The binder covers a largely helical surface of a putative positive regulator of late transcription from the Shewanella prophage MuSo1. Nonpolar side chains fill much of this surface, with charged residues and a loop along its edge. The binder is a 63-residue miniprotein that lays two helices against it.

Target sequence: MRSINEQIDSMTTAQSNIFKSKWPENLVALSDVIDACLAEEKVVANKLTEKIITSIAFYLGGRDLYLPNGKSLEMFLRNLRIYQEFNGRNKAELARKYSMTERNIDKITEDLKALYRYERNKGAEFKGK

Starting binder: NKRKMKLEILYRHASFIAAIVYDALKDYSEKGNDLSPEKIERIVLKIKSRVKEFIEKDIKKEQ

The two are predicted to dock like this:
Amino acid sequence: MRSINEQIDSMTTAQSNIFKSKWPENLVALSDVIDACLAEEKVVANKLTEKIITSIAFYLGGRDLYLPNGKSLEMFLRNLRIYQEFNGRNKAELARKYSMTERNIDKITEDLKALYRYERNKGAEFKGK
Amino acid sequence: NKRKMKLEILYRHASFIAAIVYDALKDYSEKGNDLSPEKIERIVLKIKSRVKEFIEKDIKKEQ
Repeated sequence: MRSINEQIDSMTTAQSNIFKSKWPENLVALSDVIDACLAEEKVVANKLTEKIITSIAFYLGGRDLYLPNGKSLEMFLRNLRIYQEFNGRNKAELARKYSMTERNIDKITEDLKALYRYERNKGAEFKGK
Repeated sequence: NKRKMKLEILYRHASFIAAIVYDALKDYSEKGNDLSPEKIERIVLKIKSRVKEFIEKDIKKEQ
């Protein structure tokens, strides 16, 4: 199963620009801060900031939660691993393995699928030019 | 005010943002790029600090 980072790496430049055009202004401003820090350290990397911003957006925006704080690094890594292990047919198994509800597994995986599918649909439409 | 709450949540999650950045830089380094563990840590701490400042400044501007 392809990871989020592999999916971002697979985007063409046009697809990446379209993807970034959907970022809210606060995420765009955050990406500028991150880019500035990377540039100061002479890190020039294709799509590194996109991967970082996408992970932040997935963590905060795709969960549909009002959490004041308290997500740990371990919980974020667990959600990413769940997405990587999901194969479309193992929801109940993942729910048991990670001590989560099947609904929670669905939300994690569907939020990531929706982001990727949306980007592909934009790419197909753009391709017709 | 939901926009203000969203920014406050992001500020409180600066440590999680730093962890996300750490994972991305470590992956970048493992793909043969020249990032020492010390440089990774320096970049992560710099980003964490500036993200906190960015969020704090944005919240104050709304006042």

Every structure and binding verdict here comes from computation, not experiment. Each step is made on the running best and compared with it. Target residues are marked as such; all others are the binder's.

## Step 1

What follows from histidine in place of Ala24, which rests on target Ile52, and tyrosine in place of Phe54, which lies against target Ala29 and Val33?

Prediction: The pair is advantageous and becomes the running best. His24 keeps target Ile52, reaches Lys51 and hydrogen-bonds to Ser55. Tyr54 keeps target Ala29 and hydrogen-bonds to Asn26. Both rings combine packing with polar bonding, so either could explain the gain.

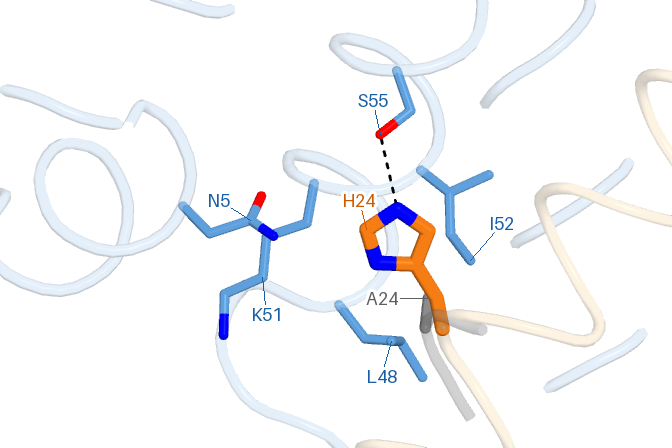
Histidine (orange) in place of Ala24 (gray), with target Lys51, Ile52 and Ser55 among the residues in blue. The close-ups each come from a single predicted structure, whose polar contacts are dashed; the discussion ignores those that don't recur across predictions.

## Step 2

His13 touches target Leu60 and Leu65, while Val51 grazes target Leu30. How do asparagine in place of His13 and methionine in place of Val51 fare?

Prediction: They are tolerated, and the running best stands. Asn13 keeps only target Leu60, while the longer Met51 settles against target Leu30. A small loss may offset a small gain.

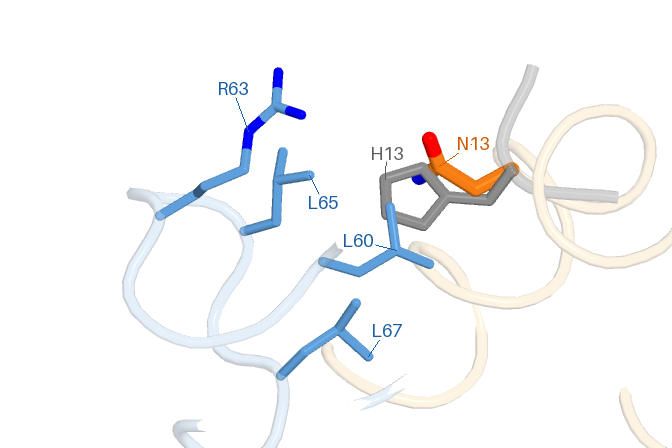
Asparagine in place of His13, with target Leu60 and Leu65.

## Step 3

Tyr28 hydrogen-bonds to the backbone of target Val44 and contacts Ala45; Arg50 lies on target Cys37 and forms a salt bridge with Glu40. What about leucine in place of Tyr28 and alanine in place of Arg50?

Prediction: Both together are tolerated, though not kept. The binder shifts, Leu28 meets target Ala45 and Leu48, and Ala50 only brushes target Val33 and Cys37. Nonpolar packing may compensate for the lost polar bonds.

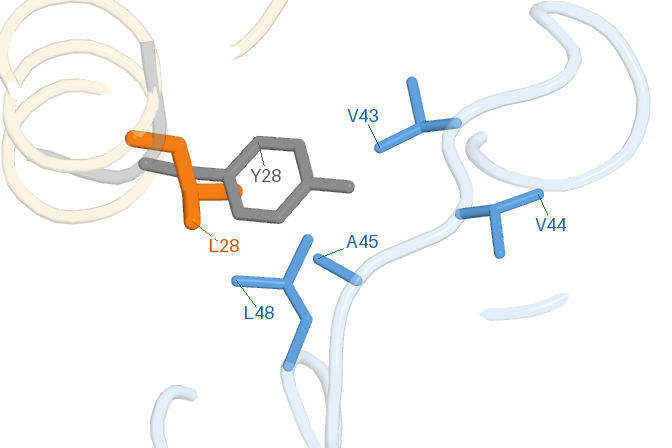
Leucine in place of Tyr28, with target Val44, Ala45 and Leu48.

## Step 4

What comes of phenylalanine in place of Ile9, which contacts target Leu65, and arginine in place of Glu62, which skims target Tyr66?

Prediction: These changes are tolerated, leaving the running best unchanged. Phe9 lies against target Asp64 and Arg62 against target Tyr66. Both positions are near the binder's ends and probably contribute little.

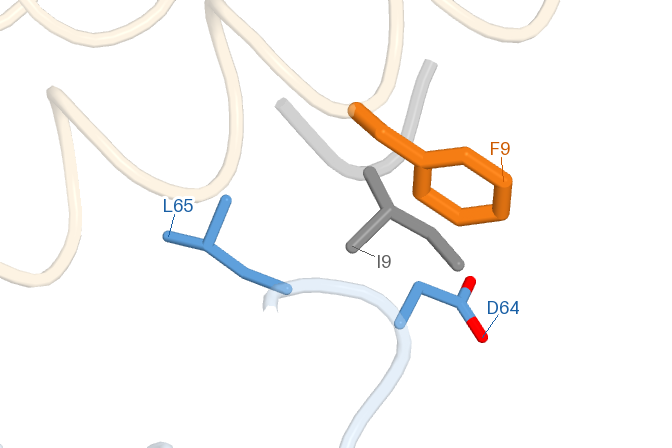
Phenylalanine in place of Ile9, with target Asp64 and Leu65.

## Step 5

Leu10 has no steady target contact, and Val21 sits on target Ile52. What is the effect of alanine in place of Leu10 and isoleucine in place of Val21?

Prediction: The pair is damaging and is dropped. The binder moves, yet Ala10 remains off the target and Ile21 still meets target Ile52. These contacts do not explain the loss.

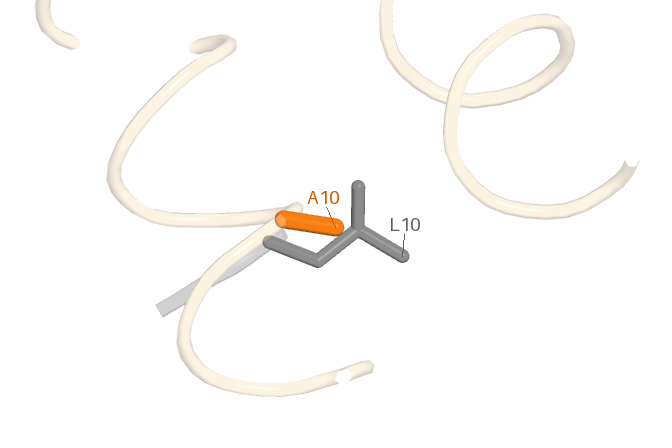
Alanine in place of Leu10, with the old binder overlaid on the new pose and no target residue near enough to draw.

## Step 6

Ile17 rests on target Ile56 and Leu60; Lys39 touches target Glu41 and hydrogen-bonds to its backbone. How does the design respond to arginine in place of Ile17 and isoleucine in place of Lys39?

Prediction: The combination is damaging and is discarded. Arg17 keeps its neighbors and adds a salt bridge to target Asp64, while Ile39 loses the hydrogen bond. Charge on a nonpolar patch, or a hydrocarbon beside an acid, may cost more than the bridge returns.

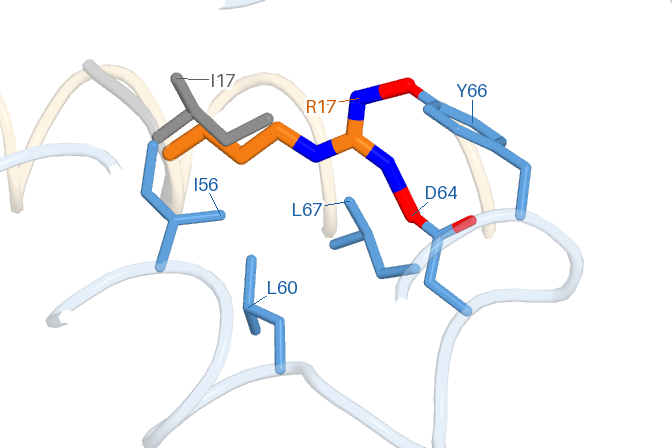
Arginine in place of Ile17, with target Ile56, Leu60 and Asp64.

## Step 7

Ile20 spans target Ser55, Ile56 and Tyr59, and Arg42 forms a salt bridge with target Glu41. What happens with leucine in place of Ile20 and histidine in place of Arg42?

Prediction: The changes are tolerated but not adopted. Leu20 loses only target Tyr59, and His42 hydrogen-bonds to target Glu41. Each seems to preserve the essential chemistry of its position.

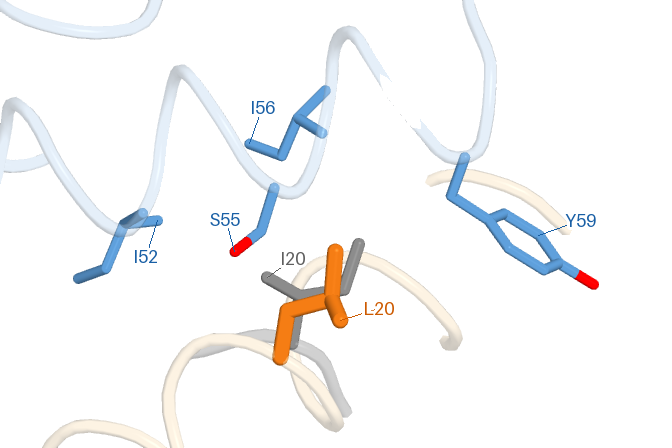
Leucine in place of Ile20, with target Ser55, Ile56 and Tyr59.

## Step 8

What results from isoleucine in place of Leu10, which lacks steady target contact, and asparagine in place of Glu62, which grazes target Tyr66?

Prediction: This pair is tolerated, and the running best stays. The pose shifts, and neither new residue holds on to the target, so there was probably little to lose.

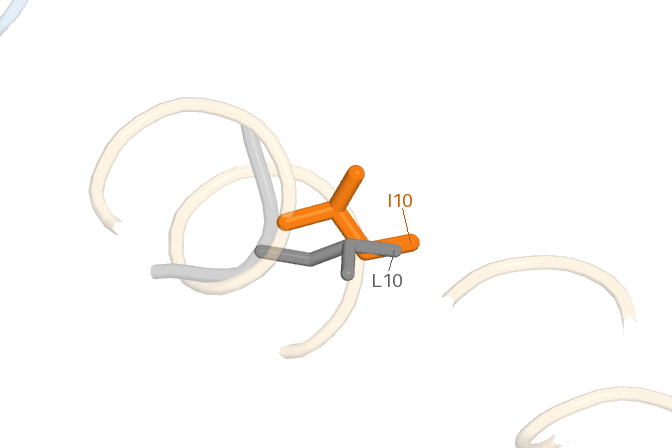
Isoleucine in place of Leu10, with the old binder overlaid on the new pose and no target residue within drawing range.

## Step 9

His24 touches target Lys51 and Ile52 and hydrogen-bonds to Ser55; Arg50 contacts target Cys37 and pairs with Glu40. How do phenylalanine in place of His24 and leucine in place of Arg50 do?

Prediction: They are damaging and are set aside. Phe24 packs more widely, reaching target Leu48, but cannot hydrogen-bond to Ser55. Leu50 meets only target Val33, and Lys46 loses its bridge to target Glu41. Since alanine at 50 was tolerated in step 3, suspicion leans toward the lost histidine bond.

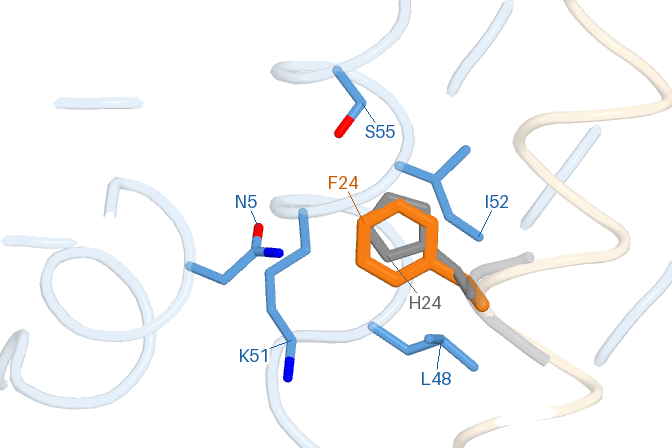
Phenylalanine in place of His24, with target Leu48, Lys51, Ile52 and Ser55.

## Step 10

Arg42 pairs with target Glu41, and Ile47 lies against target Ile34 and Cys37. What follows from glutamine in place of Arg42 and asparagine in place of Ile47?

Prediction: The result is severely damaging, and neither change is kept. Gln42 has no steady contact, Asn47 loses target Ile34, and Arg50 leaves target Cys37. The second helix likely suffers from losing a salt bridge while a polar amide enters a nonpolar site.

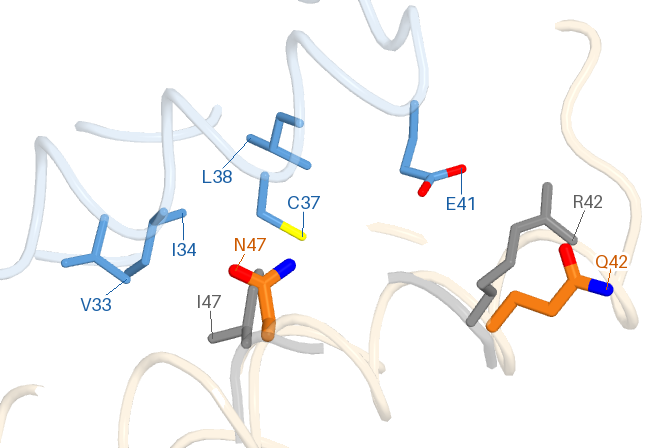
Asparagine in place of Ile47 and glutamine in place of Arg42, with target Ile34, Cys37 and Glu41.

## Step 11

What about leucine in place of Phe16, which rests on target Leu60, and lysine in place of Arg42, the salt-bridge partner of target Glu41?

Prediction: The changes are tolerated without displacing the running best. Leu16 and Lys42 reproduce the old contacts, suggesting that nonpolar character and positive charge, respectively, matter more than exact shape.

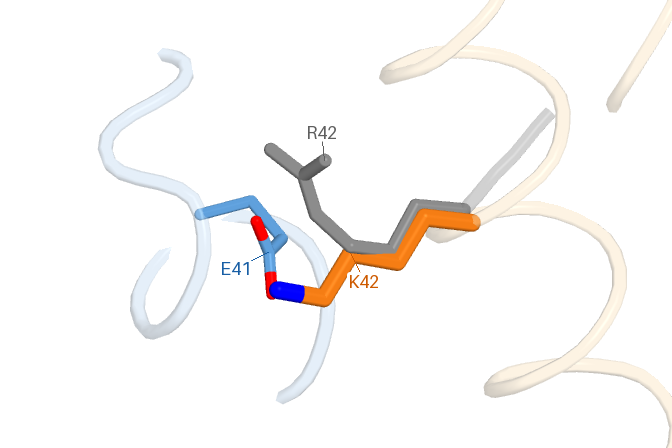
Lysine in place of Arg42, with target Glu41.

## Step 12

Ile17 contacts target Ile56 and Leu60; Tyr54 touches target Ala29 and hydrogen-bonds to Asn26. What comes of glutamine in place of Ile17 and lysine in place of Tyr54?

Prediction: This pairing is damaging and goes no further. Gln17 keeps the same neighbors, while Lys54 loses the hydrogen bond and only skims target Ala29 and Val33. As in step 6, polarity at 17 may be unwelcome, though the missing ring could also be responsible.

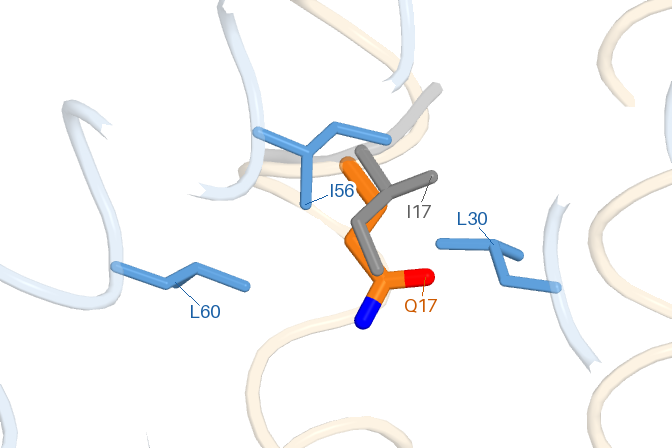
Glutamine in place of Ile17, with target Leu30, Ile56 and Leu60.

## Step 13

Lys6 brushes target Leu65, and Ile43 sits against target Leu38 and Glu41. What is the effect of methionine in place of Lys6 and glutamate in place of Ile43?

Prediction: The pair is severely damaging and is abandoned. No reliable binding arrangement emerges, so new contacts cannot be read. Glu43 is the likelier cause, since it would put negative charge beside a target leucine and glutamate.

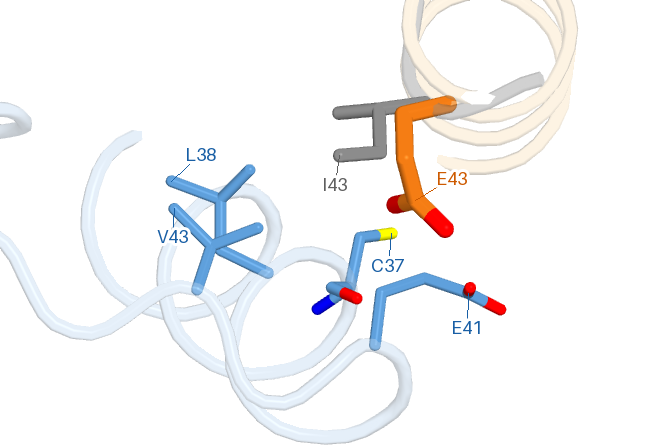
Glutamate in place of Ile43, with target Cys37, Leu38 and Glu41.

## Step 14

Lys46 and Arg50 both touch target Cys37 and form salt bridges to Glu40, and Lys46 also pairs with target Glu41. How do leucine in place of Lys46 and lysine in place of Arg50 fare?

Prediction: Together they are damaging, so the running best remains. Leu46 keeps only target Cys37, and Lys50 moves to target Val33. Leaving target Glu40 with neither charged partner is a plausible cause.

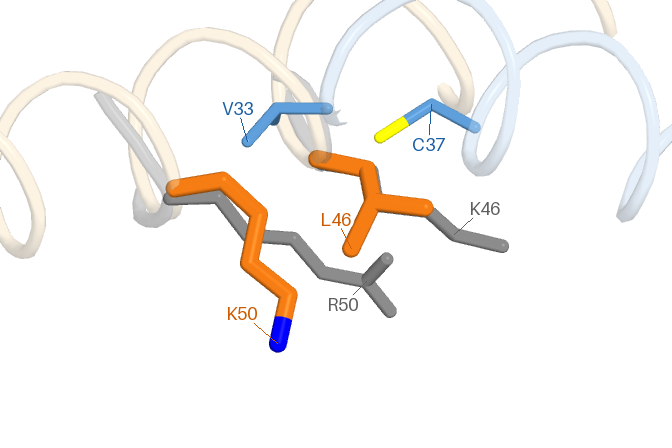
Leucine in place of Lys46 and lysine in place of Arg50, with target Val33 and Cys37 and the old binder overlaid on the new pose.

## Step 15

What happens with phenylalanine in place of Val21, which sits on target Ile52, and valine in place of Glu62, which grazes target Tyr66?

Prediction: The changes are damaging and are dropped. Phe21 reaches target Ile34, Ile52 and Ile56, Val62 makes no steady contact, and the binder shifts. Other changes at 62 were tolerated, so the ring may be too bulky for its site.

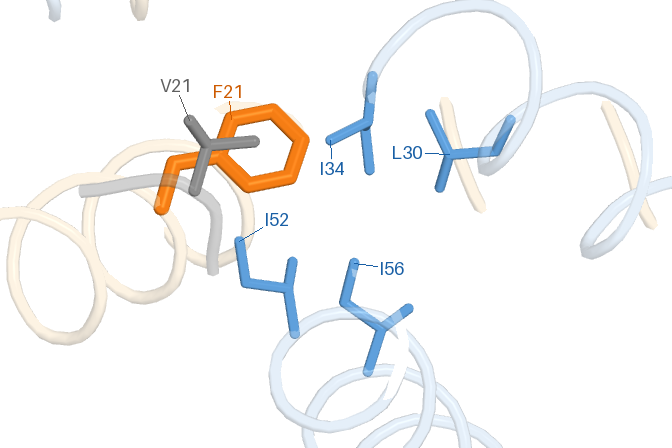
Phenylalanine in place of Val21, with target Ile34, Ile52 and Ile56 and the old binder overlaid on the new pose.

## Step 16

Leu25 lightly touches target Leu38 and Leu48, and Arg42 pairs with target Glu41. What results from phenylalanine in place of Leu25 and lysine in place of Arg42?

Prediction: This combination is damaging and is not retained. Lys42 keeps the bridge, as in the tolerated step 11. Phe25 presses on target Leu38, Val43 and Leu48, while Ile43 loses target Leu38, which suggests crowding by the ring.

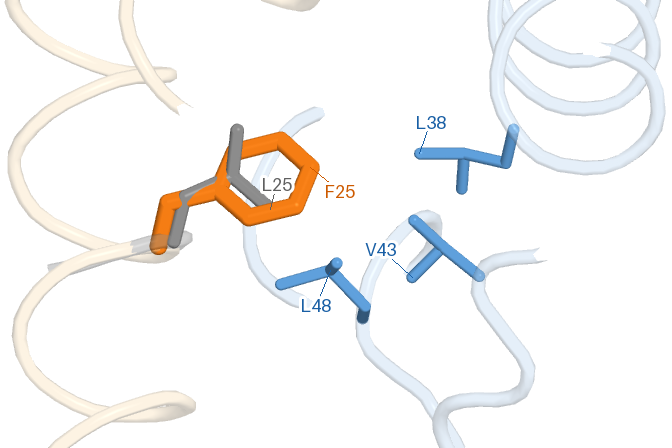
Phenylalanine in place of Leu25, with target Leu38, Val43 and Leu48 and the old binder overlaid on the new pose.

## Step 17

Asn33, in the binder's loop, has no steady target contact; Lys46 touches target Cys37 and pairs with Glu40 and Glu41. What follows from isoleucine in place of Asn33 and leucine in place of Lys46?

Prediction: The pair is advantageous and becomes the running best. Ile33 grazes target Val44, and Leu46 lies on target Cys37 and Glu40. In the shifted pose, His24 gains a hydrogen bond to the backbone of target Lys51, and Tyr28 moves its backbone bond from target Val44 to Asn46. Unlike in step 14, Arg50 still pairs with target Glu40. The gain may come from this overall reseating and cannot be assigned to either change alone.

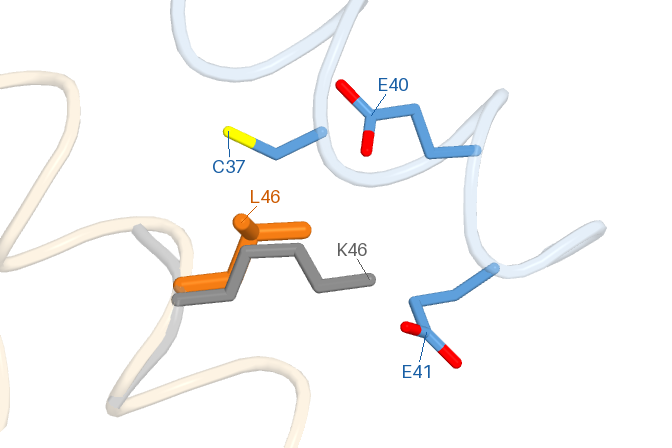
Leucine in place of Lys46, with target Cys37, Glu40 and Glu41 and the old binder overlaid on the new pose.

## What the predictions favor

The best design overall carries His24 and Tyr54 from step 1 and Ile33 and Leu46 from step 17. It is predicted to bind better than the starting design, with a confidently modelled interface.

Final binder: NKRKMKLEILYRHASFIAAIVYDHLKDYSEKGIDLSPEKIERIVLLIKSRVKEYIEKDIKKEQ

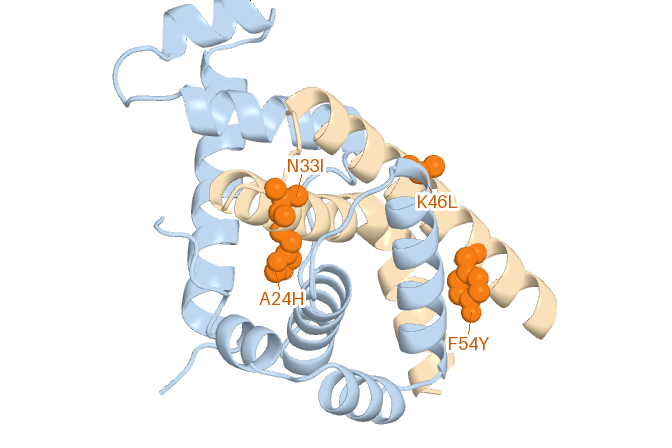
The final complex, with the target pale blue, the binder pale orange and side chains that differ from the start as orange spheres.

On the first helix, the predictions favor nonpolar residues of modest size at 17, 20 and 21, covering target Ile52 and Ile56. Beside them, His24 packs while hydrogen-bonding to target Ser55, and Tyr28 bonds to the target's loop, although leucine there was tolerated.

On the second helix, they favor nonpolar residues at 43 and 47, near target Ile34, Cys37 and Leu38, and a ring at 54 over target Ala29. The acidic edge, target Glu40 and Glu41, suits charged or hydrogen-bonding partners at 39, 42 and 50. Leucine fits at 46 in the design that retains Arg50.

Because changes came in pairs, the cautions are inferences. The predictions argue against polar or charged residues at 17, 43 and 47, phenylalanine at 21, 24 or 25, and removing both salt bridges to target Glu40. Extra contacts alone do not guarantee a better predicted binder.